A nanobody against a DUF6966 domain-containing protein

The surface this nanobody covers is mostly helical, with acidic and basic side chains set around a valine and near some tyrosines. It belongs to a DUF6966 domain-containing protein from Pseudomonadota. All structures and binding outcomes described here come from prediction, and none has been measured.

Target sequence: MTELQQIQALLSRMADLLELAAQTDWASALERHREDLAATPELTKARILAMYGGMGSLNDLVLYKDHQPLPRENNEFDELRVRLYELCRAS

Starting binder sequence: QLQLVESGGGLVQAGGSMRLSCAASGFSNIKLSGWHRQAPGKQRELVAKILFDSPTYDDSVKGRFTISRDNTKNTVYLQMNSLKVEDTAVYYCAALVFSTGKTPRYWGQGTQVTVSS

A model of the two together, with the target as the first chain:
């Protein structure tokens, strides 16, 4: 799997978890980046990395459903967030 | 060998304070450090985490607990204030490492925290 295909797979899985947790605005943002990645890869990676900065950023998210945290989904989301950041940064 | 070792647990009265430490040895690329807890008969639950440099807390501990990291000692801390009986649990340190596109998660053995009324 190419680097871009790996980033697209991470974005897709993260969006699925965000939808499960009713974080639809975040899910839509990641899906838009997934769609843009092939056409403008360097710009899209920079936009992804910008999501990790500041208050209310991608780093601050905890996944809830019905006011209960989702422990397994949060553990997976942590792994995906780290891999996404490192893949976008490495290039 | 990669190892996480928790310390600082014990018995404390409600309203008291306690500081937990998690020393990491053999790790070179930790991206997330965290504290989880497990009360008897319950699932292990997140208490606090630091992802890169950004702390996040479960709602039940916000304003009472503080997670921090000392990179020179490769150690993460959990400062627990205004302790309640419901905070009684085994507390586990966790670390998420990045290596060659993988993010393995490691756990410590746990330290008991008992809050008495």
């Amino acid at each position: 799997m190419t680097e871009l295909q790996q980033i697209q797979a991470l974005l897709s899985r993260m969006a699925d978890l965000l939808e499960l947790a009713a974080q639809t605005d975040w899910a839509s943002a990641l899906e838009r980046h997934r769609e843009d990645l092939a056409a403008t890869p360097e710009l899209t990676k920079a936009r992804i990395l910008a999501m990790y900065g500041g208050m209310g950023s991608l780093n601050d998210l905890v996944l809830y459903k019905d006011h209960q945290p989702l422990p397994r989904e949060n553990n997976e989301f942590d792994e995906l967030r780290v891999r996404l950041y490192e893949l976008c940064r490495a290039s | 060998q990669l190892q996480l070792v928790e310390s600082g647990g014990g018995l404390v009265q409600a309203g008291g304070s306690m500081r937990l430490s998690c020393a990491a040895s053999g790790f070179s690329n930790i991206k997330l450090s965290g504290w989880h807890r497990q009360a008897p008969g319950k699932q292990r639950e997140l208490v606090a985490k630091i992802l890169f440099d950004s702390p996040t807390y479960d709602d039940s501990v916000k304003g009472r607990f503080t997670i921090s990291r000392d990179n020179t000692k490769n150690t993460v801390y959990l400062q627990m204030n205004s302790l309640k009986v419901e905070d009684t649990a085994v507390y586990y340190c966790a670390a998420l490492v990045f290596s060659t596109g993988k993010t393995p998660r490691y756990w410590g053995q746990g330290t008991q925290v008992t809050v008495s009324s």

Residues are numbered sequentially along each chain, not by an antibody scheme. In the starting model, the binder's CDR1 loop places K31 against target V82 and E86, and L32 against target D78. From CDR2, K49 pairs with target D78, L51 lies on target N59 and R81, F52 meets target Y52 and Y85, and S54 hydrogen-bonds to target D60. From CDR3, L96, F98, T103 and R105 cover the helical stretch of the target between N75 and E86. Each mutant is built on and compared with the reference, meaning the best design so far, which is initially the starting binder.

K49Y is a probable impairment to binding, and a large one. In the reference, this CDR2 lysine forms a salt bridge with target D78, despite the positive charge of target R81 nearby. With tyrosine, the binder has no reliable placement on the target. A rigid, neutral ring cannot reproduce the charge pair, which may explain the loss.

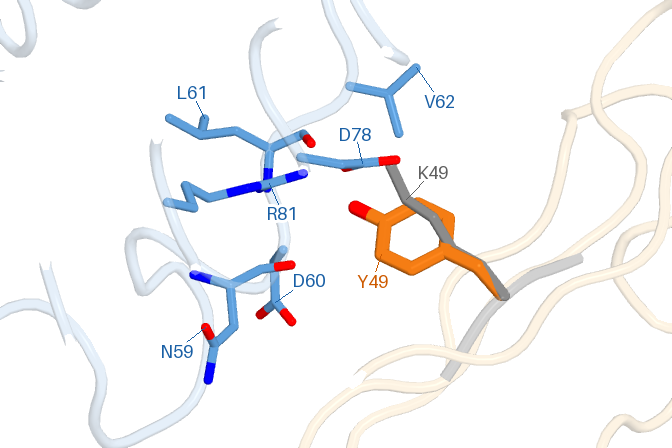
K49Y is overlaid on the reference pose near target D78 and R81, with the old side chain gray, the new one orange and target residues blue. These views use one predicted model apiece and draw its polar contacts as dashes; some don't hold up in repeat predictions, and the text doesn't count them.

If you make G101S and R105E together in CDR3, predicted binding goes down sharply. Binder G101 only grazes target R83, whereas R105 forms a salt bridge with target D78 and a hydrogen bond to the backbone of target N75. The mutant yields no trustworthy complex. Repulsion between the new glutamate and target D78 is a plausible cause, but the two replacements cannot be separated here.

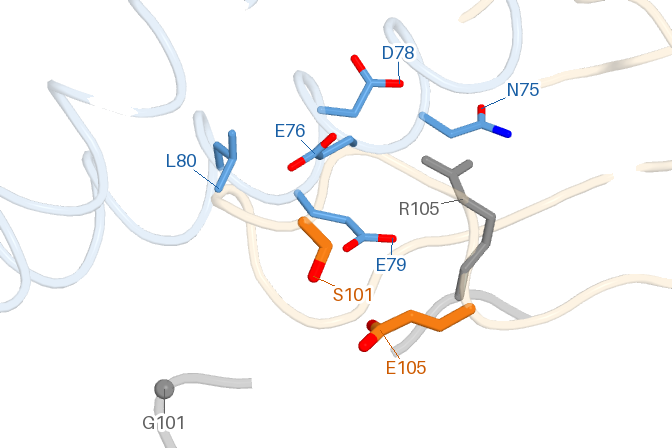
The R105E and G101S mutant is overlaid on the reference pose near target N75, D78 and E79.

Where K49I is made, the binder's predicted affinity falls steeply. Isoleucine offers hydrocarbon in place of lysine's aliphatic stem, but it is shorter and has no amino group to pair with target D78. The binder's position becomes uncertain, suggesting that nonpolar packing is not enough at this CDR2 site.

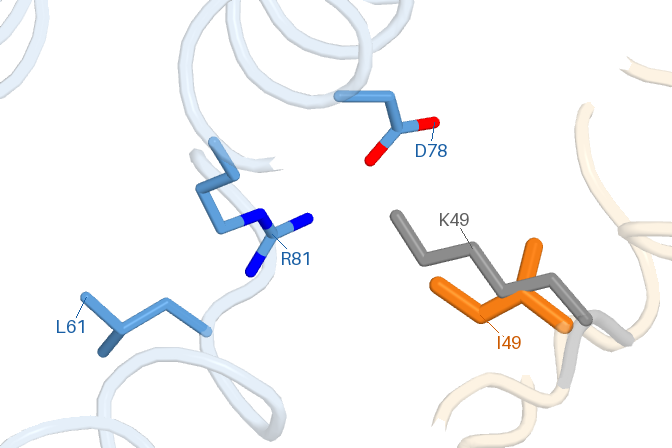
K49I is overlaid on the reference pose beside target L61, D78 and R81.

According to the prediction, K49V makes the binder much worse at holding the target. Valine is smaller still, so crowding is an unlikely reason why no dependable complex emerges. Removing the lysine should ease any repulsion from target R81, but the salt bridge to target D78 appears to be worth more than that relief.

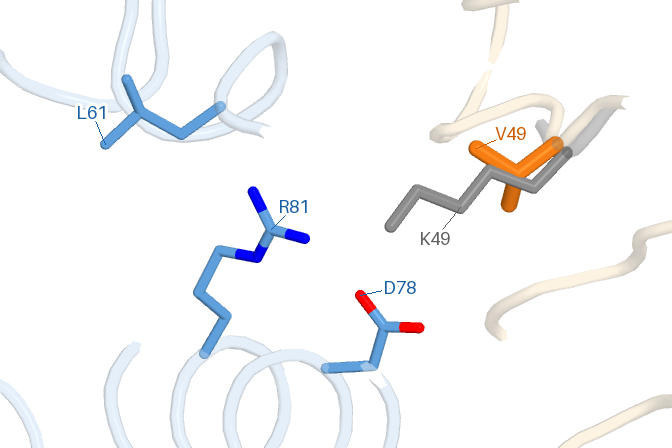
K49V is set on the reference pose with target L61, D78 and R81.

R105Y is predicted to be roughly binding-neutral. This CDR3 position gives up its salt bridge to target D78 and its hydrogen bond to the backbone of target N75. In exchange, the tyrosine lies against target N75, D78 and E79 and hydrogen-bonds to D78, while binder T103 gains a hydrogen bond to the backbone of target E79. Broader packing with a polar contact seems to offset the lost charge. The starting binder remains the reference.

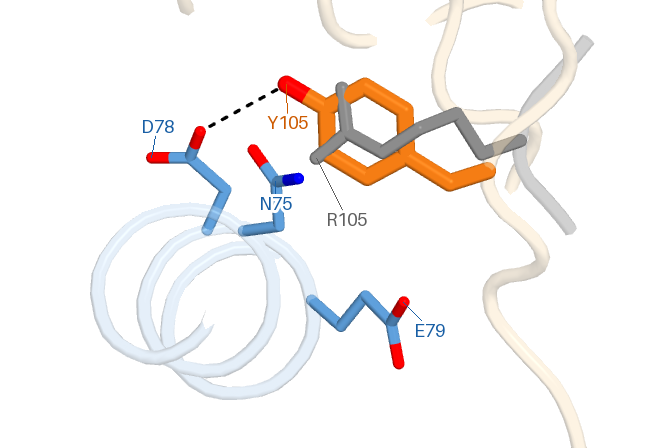
R105Y is shown with target N75, D78 and E79.

With L96D, computed binding deteriorates greatly versus the reference. The CDR3 leucine rests on target D78, E79 and V82, and the mutant cannot be placed with confidence. Aspartate would take nonpolar surface away from the valine and put a negative charge beside the target's carboxylates, both of which are likely to be costly.

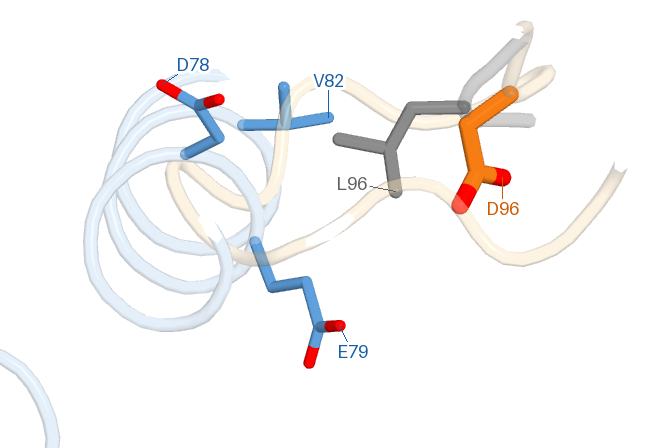
L96D is overlaid on the reference pose beside target D78, E79 and V82.

T56H is a probable impairment, by a wide margin. This CDR2 threonine only brushes target N59, D60 and V62, yet the histidine mutant has no well-defined binding arrangement. Such light contacts do not explain the result, although the larger ring may simply lack room.

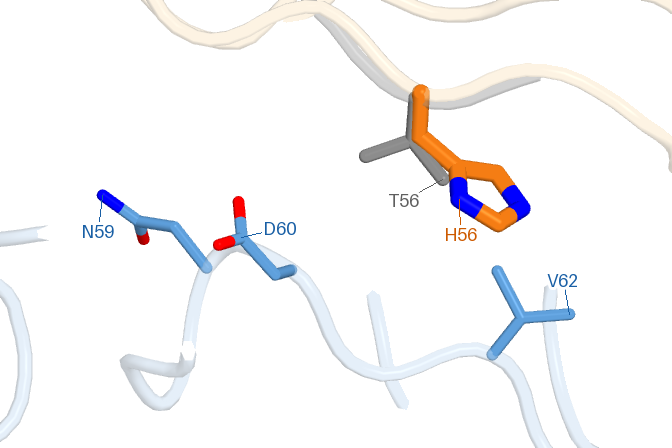
T56H is set on the reference pose near target N59, D60 and V62.

If you make R105M, binding is expected to go far down. Methionine keeps a long, flexible chain in CDR3, but cannot supply arginine's salt bridge to target D78 or its hydrogen bond to target N75, and the model settles on no clear complex. Since neutral tyrosine is tolerated here, the trouble may be that methionine brings neither a hydrogen-bond donor nor a broad ring to compensate.

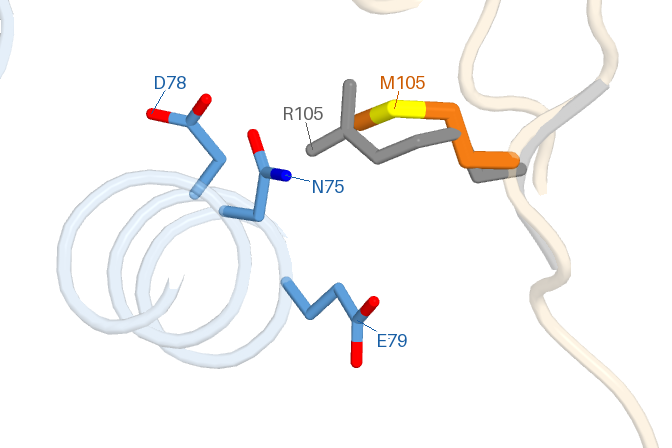
R105M is overlaid on the reference pose with target N75, D78 and E79.

Where L32P and F52T are made together, modelled affinity drops heavily. In the reference, L32 in CDR1 touches target D78, and F52 in CDR2 sits against the rings of target Y52 and Y85. The mutant's placement is unresolved. Proline could distort CDR1, and threonine would give up the aromatic packing, so either or both may be responsible.

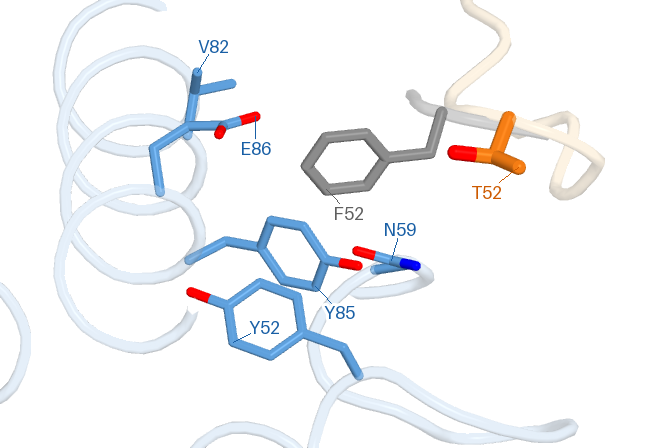
F52T is overlaid on the reference pose near target Y52, V82 and Y85.

According to the prediction, K49F leaves the binder far worse at holding the target. Phenylalanine has no polar group to offer target D78, and again no reliable complex forms in the model. Aromatic and branched aliphatic replacements fare alike at this CDR2 position, which points to the lost lysine salt bridge as their common problem.

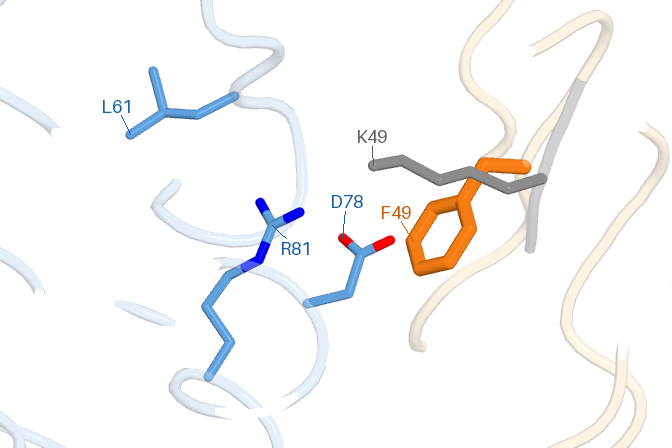
K49F is set on the reference pose beside target L61, D78 and R81.

R105W is a predicted gain for binding. In place of arginine's polar links to target N75 and D78, tryptophan spreads over target N75, D78 and E79 and hydrogen-bonds to E79. Elsewhere, binder F52 gains contact with target V82, while binder F98 loses contact with target R83. Like tyrosine, tryptophan combines a flat face with a hydrogen-bond donor, and its larger ring may give it the advantage. This mutant becomes the reference.

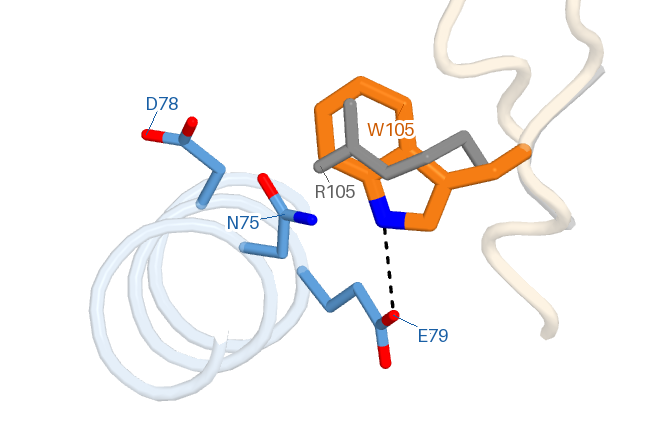
R105W is shown against target N75, D78 and E79.

With F98K, predicted binding deteriorates severely versus the new reference. The CDR3 phenylalanine covers target V82 and E86, whereas the lysine mutant has no convincing placement. Lysine might seem a natural partner for the glutamate, but a possible charge pair apparently does not make up for a ring lying over the valine.

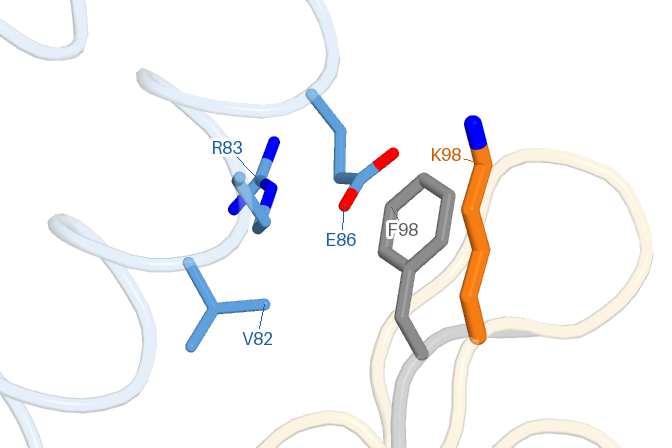
F98K is shown with target V82, R83 and E86.

F98Y is a probable improvement in binding. Tyrosine preserves the ring's contacts with target V82 and E86 and also reaches target R83, restoring the contact lost with R105W. Its hydroxyl may suit these charged surroundings, although no new hydrogen bond is evident. The reference now carries F98Y and R105W.

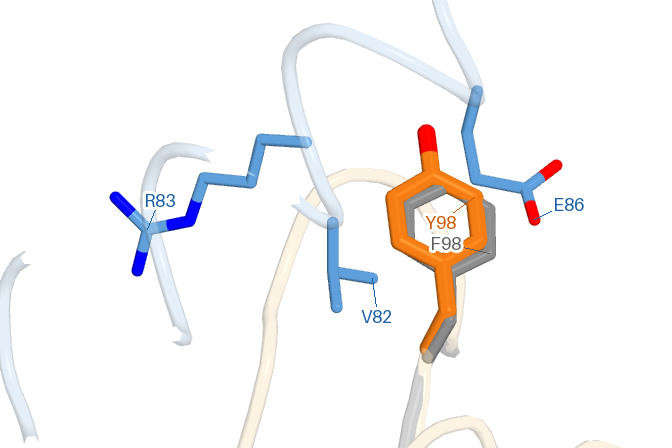
F98Y is shown beside target V82, R83 and E86.

If you make L96K and W105K together, computed binding goes down a long way. Both CDR3 residues lie on target D78 and E79, with L96 also touching target V82 and W105 hydrogen-bonding to E79. Lysines would complement these acids in charge, yet the mutant finds no dependable position. Lost packing probably outweighs any attraction, though neither replacement can be blamed individually.

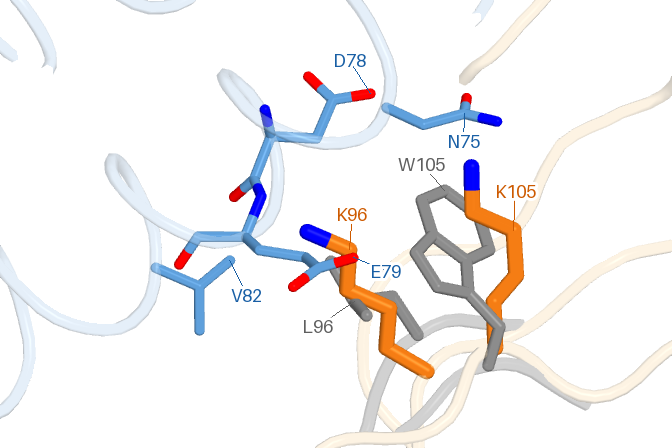
L96K and W105K are overlaid on the reference pose near target N75, D78, E79 and V82.

Where L32I is made, predicted affinity falls sharply. The CDR1 leucine leans on target D78, and with isoleucine the complex becomes uncertain. The two side chains are isomers, but isoleucine branches closer to the backbone, which might alter how the loop sits in this reference. The contacts alone do not account for so large an effect.

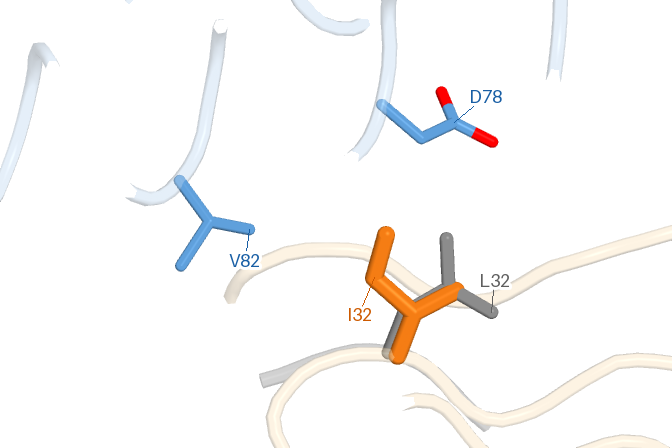
L32I is shown with target D78 and V82.

According to the prediction, T103V makes the binder much worse at holding the target. In the current reference, this CDR3 threonine rests against target E79, V82 and R83 and hydrogen-bonds to R83. Valine, with a methyl in place of the hydroxyl, keeps the same neighbours but loses that bond, and binder Y98 also loses contact with target R83. Because the shape changes so little, the hydroxyl is probably what matters.

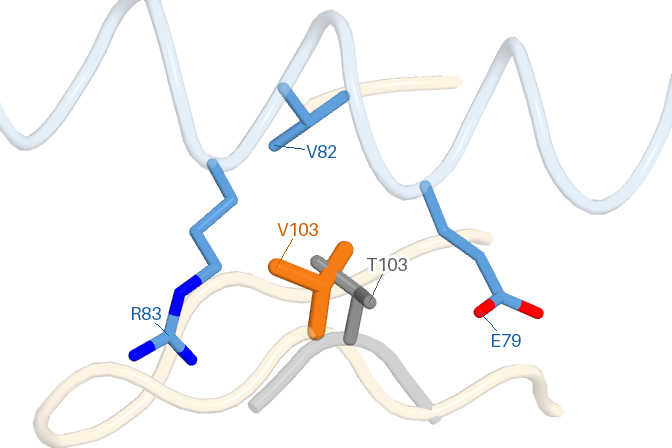
T103V is shown against target E79, V82 and R83.

K31R is a large predicted loss for binding. The CDR1 lysine lies along target V82 and forms a salt bridge with target E86, close to the positive charge of target R89. Arginine keeps the charge, but the binder can no longer be positioned reliably. Its bulkier tip may fit poorly or come too near target R89.

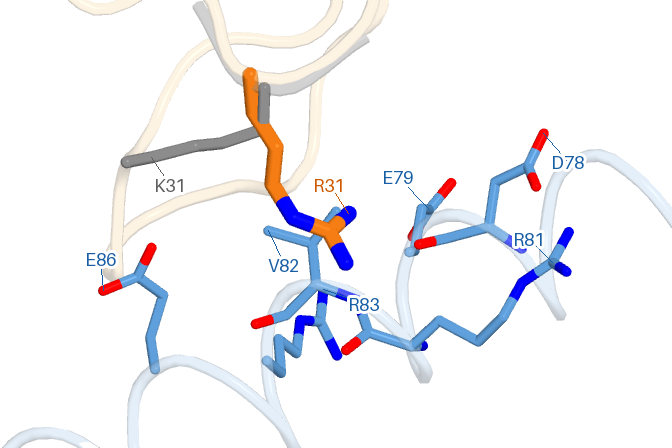
K31R is overlaid on the reference pose near target V82 and E86.

With L32I and T100G together, predicted binding improves over the reference. In CDR1, I32 keeps the contact with target D78 and adds target V82, while position 100 in CDR3 has no lasting contact with the target before or after. The interface also widens: binder framework residues Q43 and L46 reach target P71 and V62 respectively, and binder T56 hydrogen-bonds to the backbone of target N59.

Since L32I alone does badly on the same reference, T100G evidently changes how it is accommodated, perhaps by giving CDR3 more freedom to adjust. No mutant carries T100G alone, so whether the isoleucine itself helps is unknown. Both replacements pass into the reference.

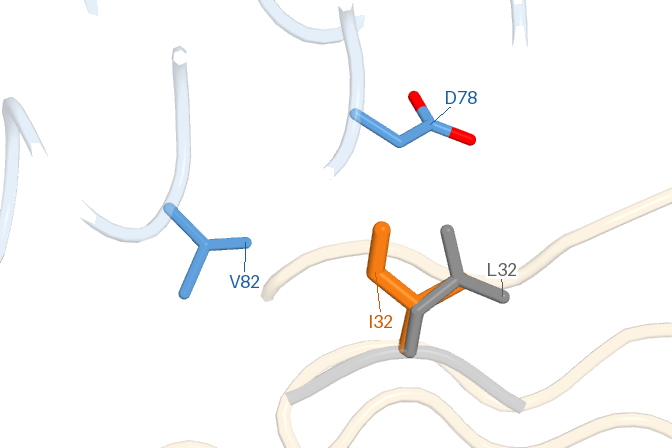
L32I is shown in the double mutant beside target D78 and V82.

Y98R is a probable impairment, and a severe one. The CDR3 tyrosine spans target V82, R83 and E86, and the arginine mutant gives no credible complex. As with lysine at this position, losing the aromatic ring is a likely cause, and a positive charge near target R83 may add to the cost. The reference is unchanged.

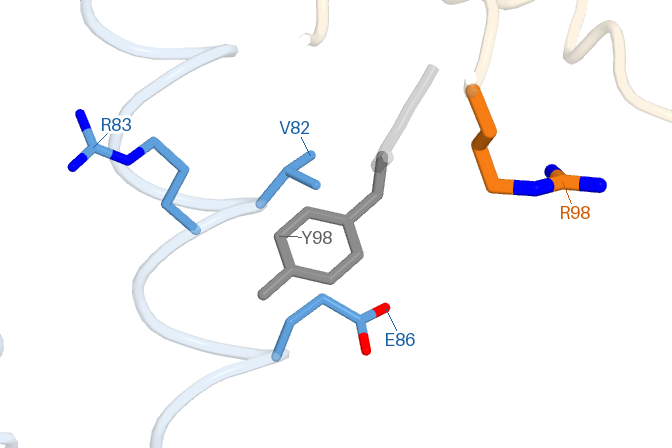
Y98R is set on the reference pose with target V82, R83 and E86.

The best design overall carries L32I, F98Y, T100G and R105W. It is predicted to bind far better than the starting binder, and its interface is modelled with confidence.

Final binder sequence: QLQLVESGGGLVQAGGSMRLSCAASGFSNIKISGWHRQAPGKQRELVAKILFDSPTYDDSVKGRFTISRDNTKNTVYLQMNSLKVEDTAVYYCAALVYSGGKTPWYWGQGTQVTVSS

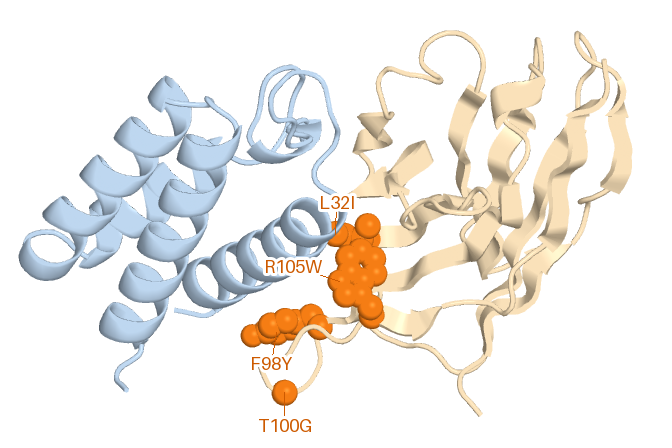
The whole final complex is shown with the target pale blue, the binder pale orange and the side chains that differ from the start as orange spheres.

For this target, the predictions favor a binder that covers the helical surface around target V82 and meets the neighbouring acids with particular side chains. They favor lysine at binder position 49, facing target D78, and at binder position 31, facing target E86. In CDR3 they favor leucine at 96, an aromatic ring at 98 with tyrosine ahead of phenylalanine, a hydroxyl-bearing threonine at 103, and a ring that can donate a hydrogen bond at 105, preferably tryptophan. Isoleucine at binder position 32 is favored only alongside glycine at 100. Around this core, the final model keeps binder L51 on target N59 and R81 and binder F52 on target Y52, V82 and Y85, and has binder D58 and D59 hydrogen-bonding to target Y64, though no mutant isolates their contributions.

The predictions argue against acidic side chains facing target D78 and E79, against hydrophobic or aromatic replacements for binder K49, and against trading packed leucine or aromatic side chains for positive charges merely because a target acid is near. They also disfavor histidine at binder position 56 and methionine at 105, and they call for caution even with replacements as conservative as K31R and T103V.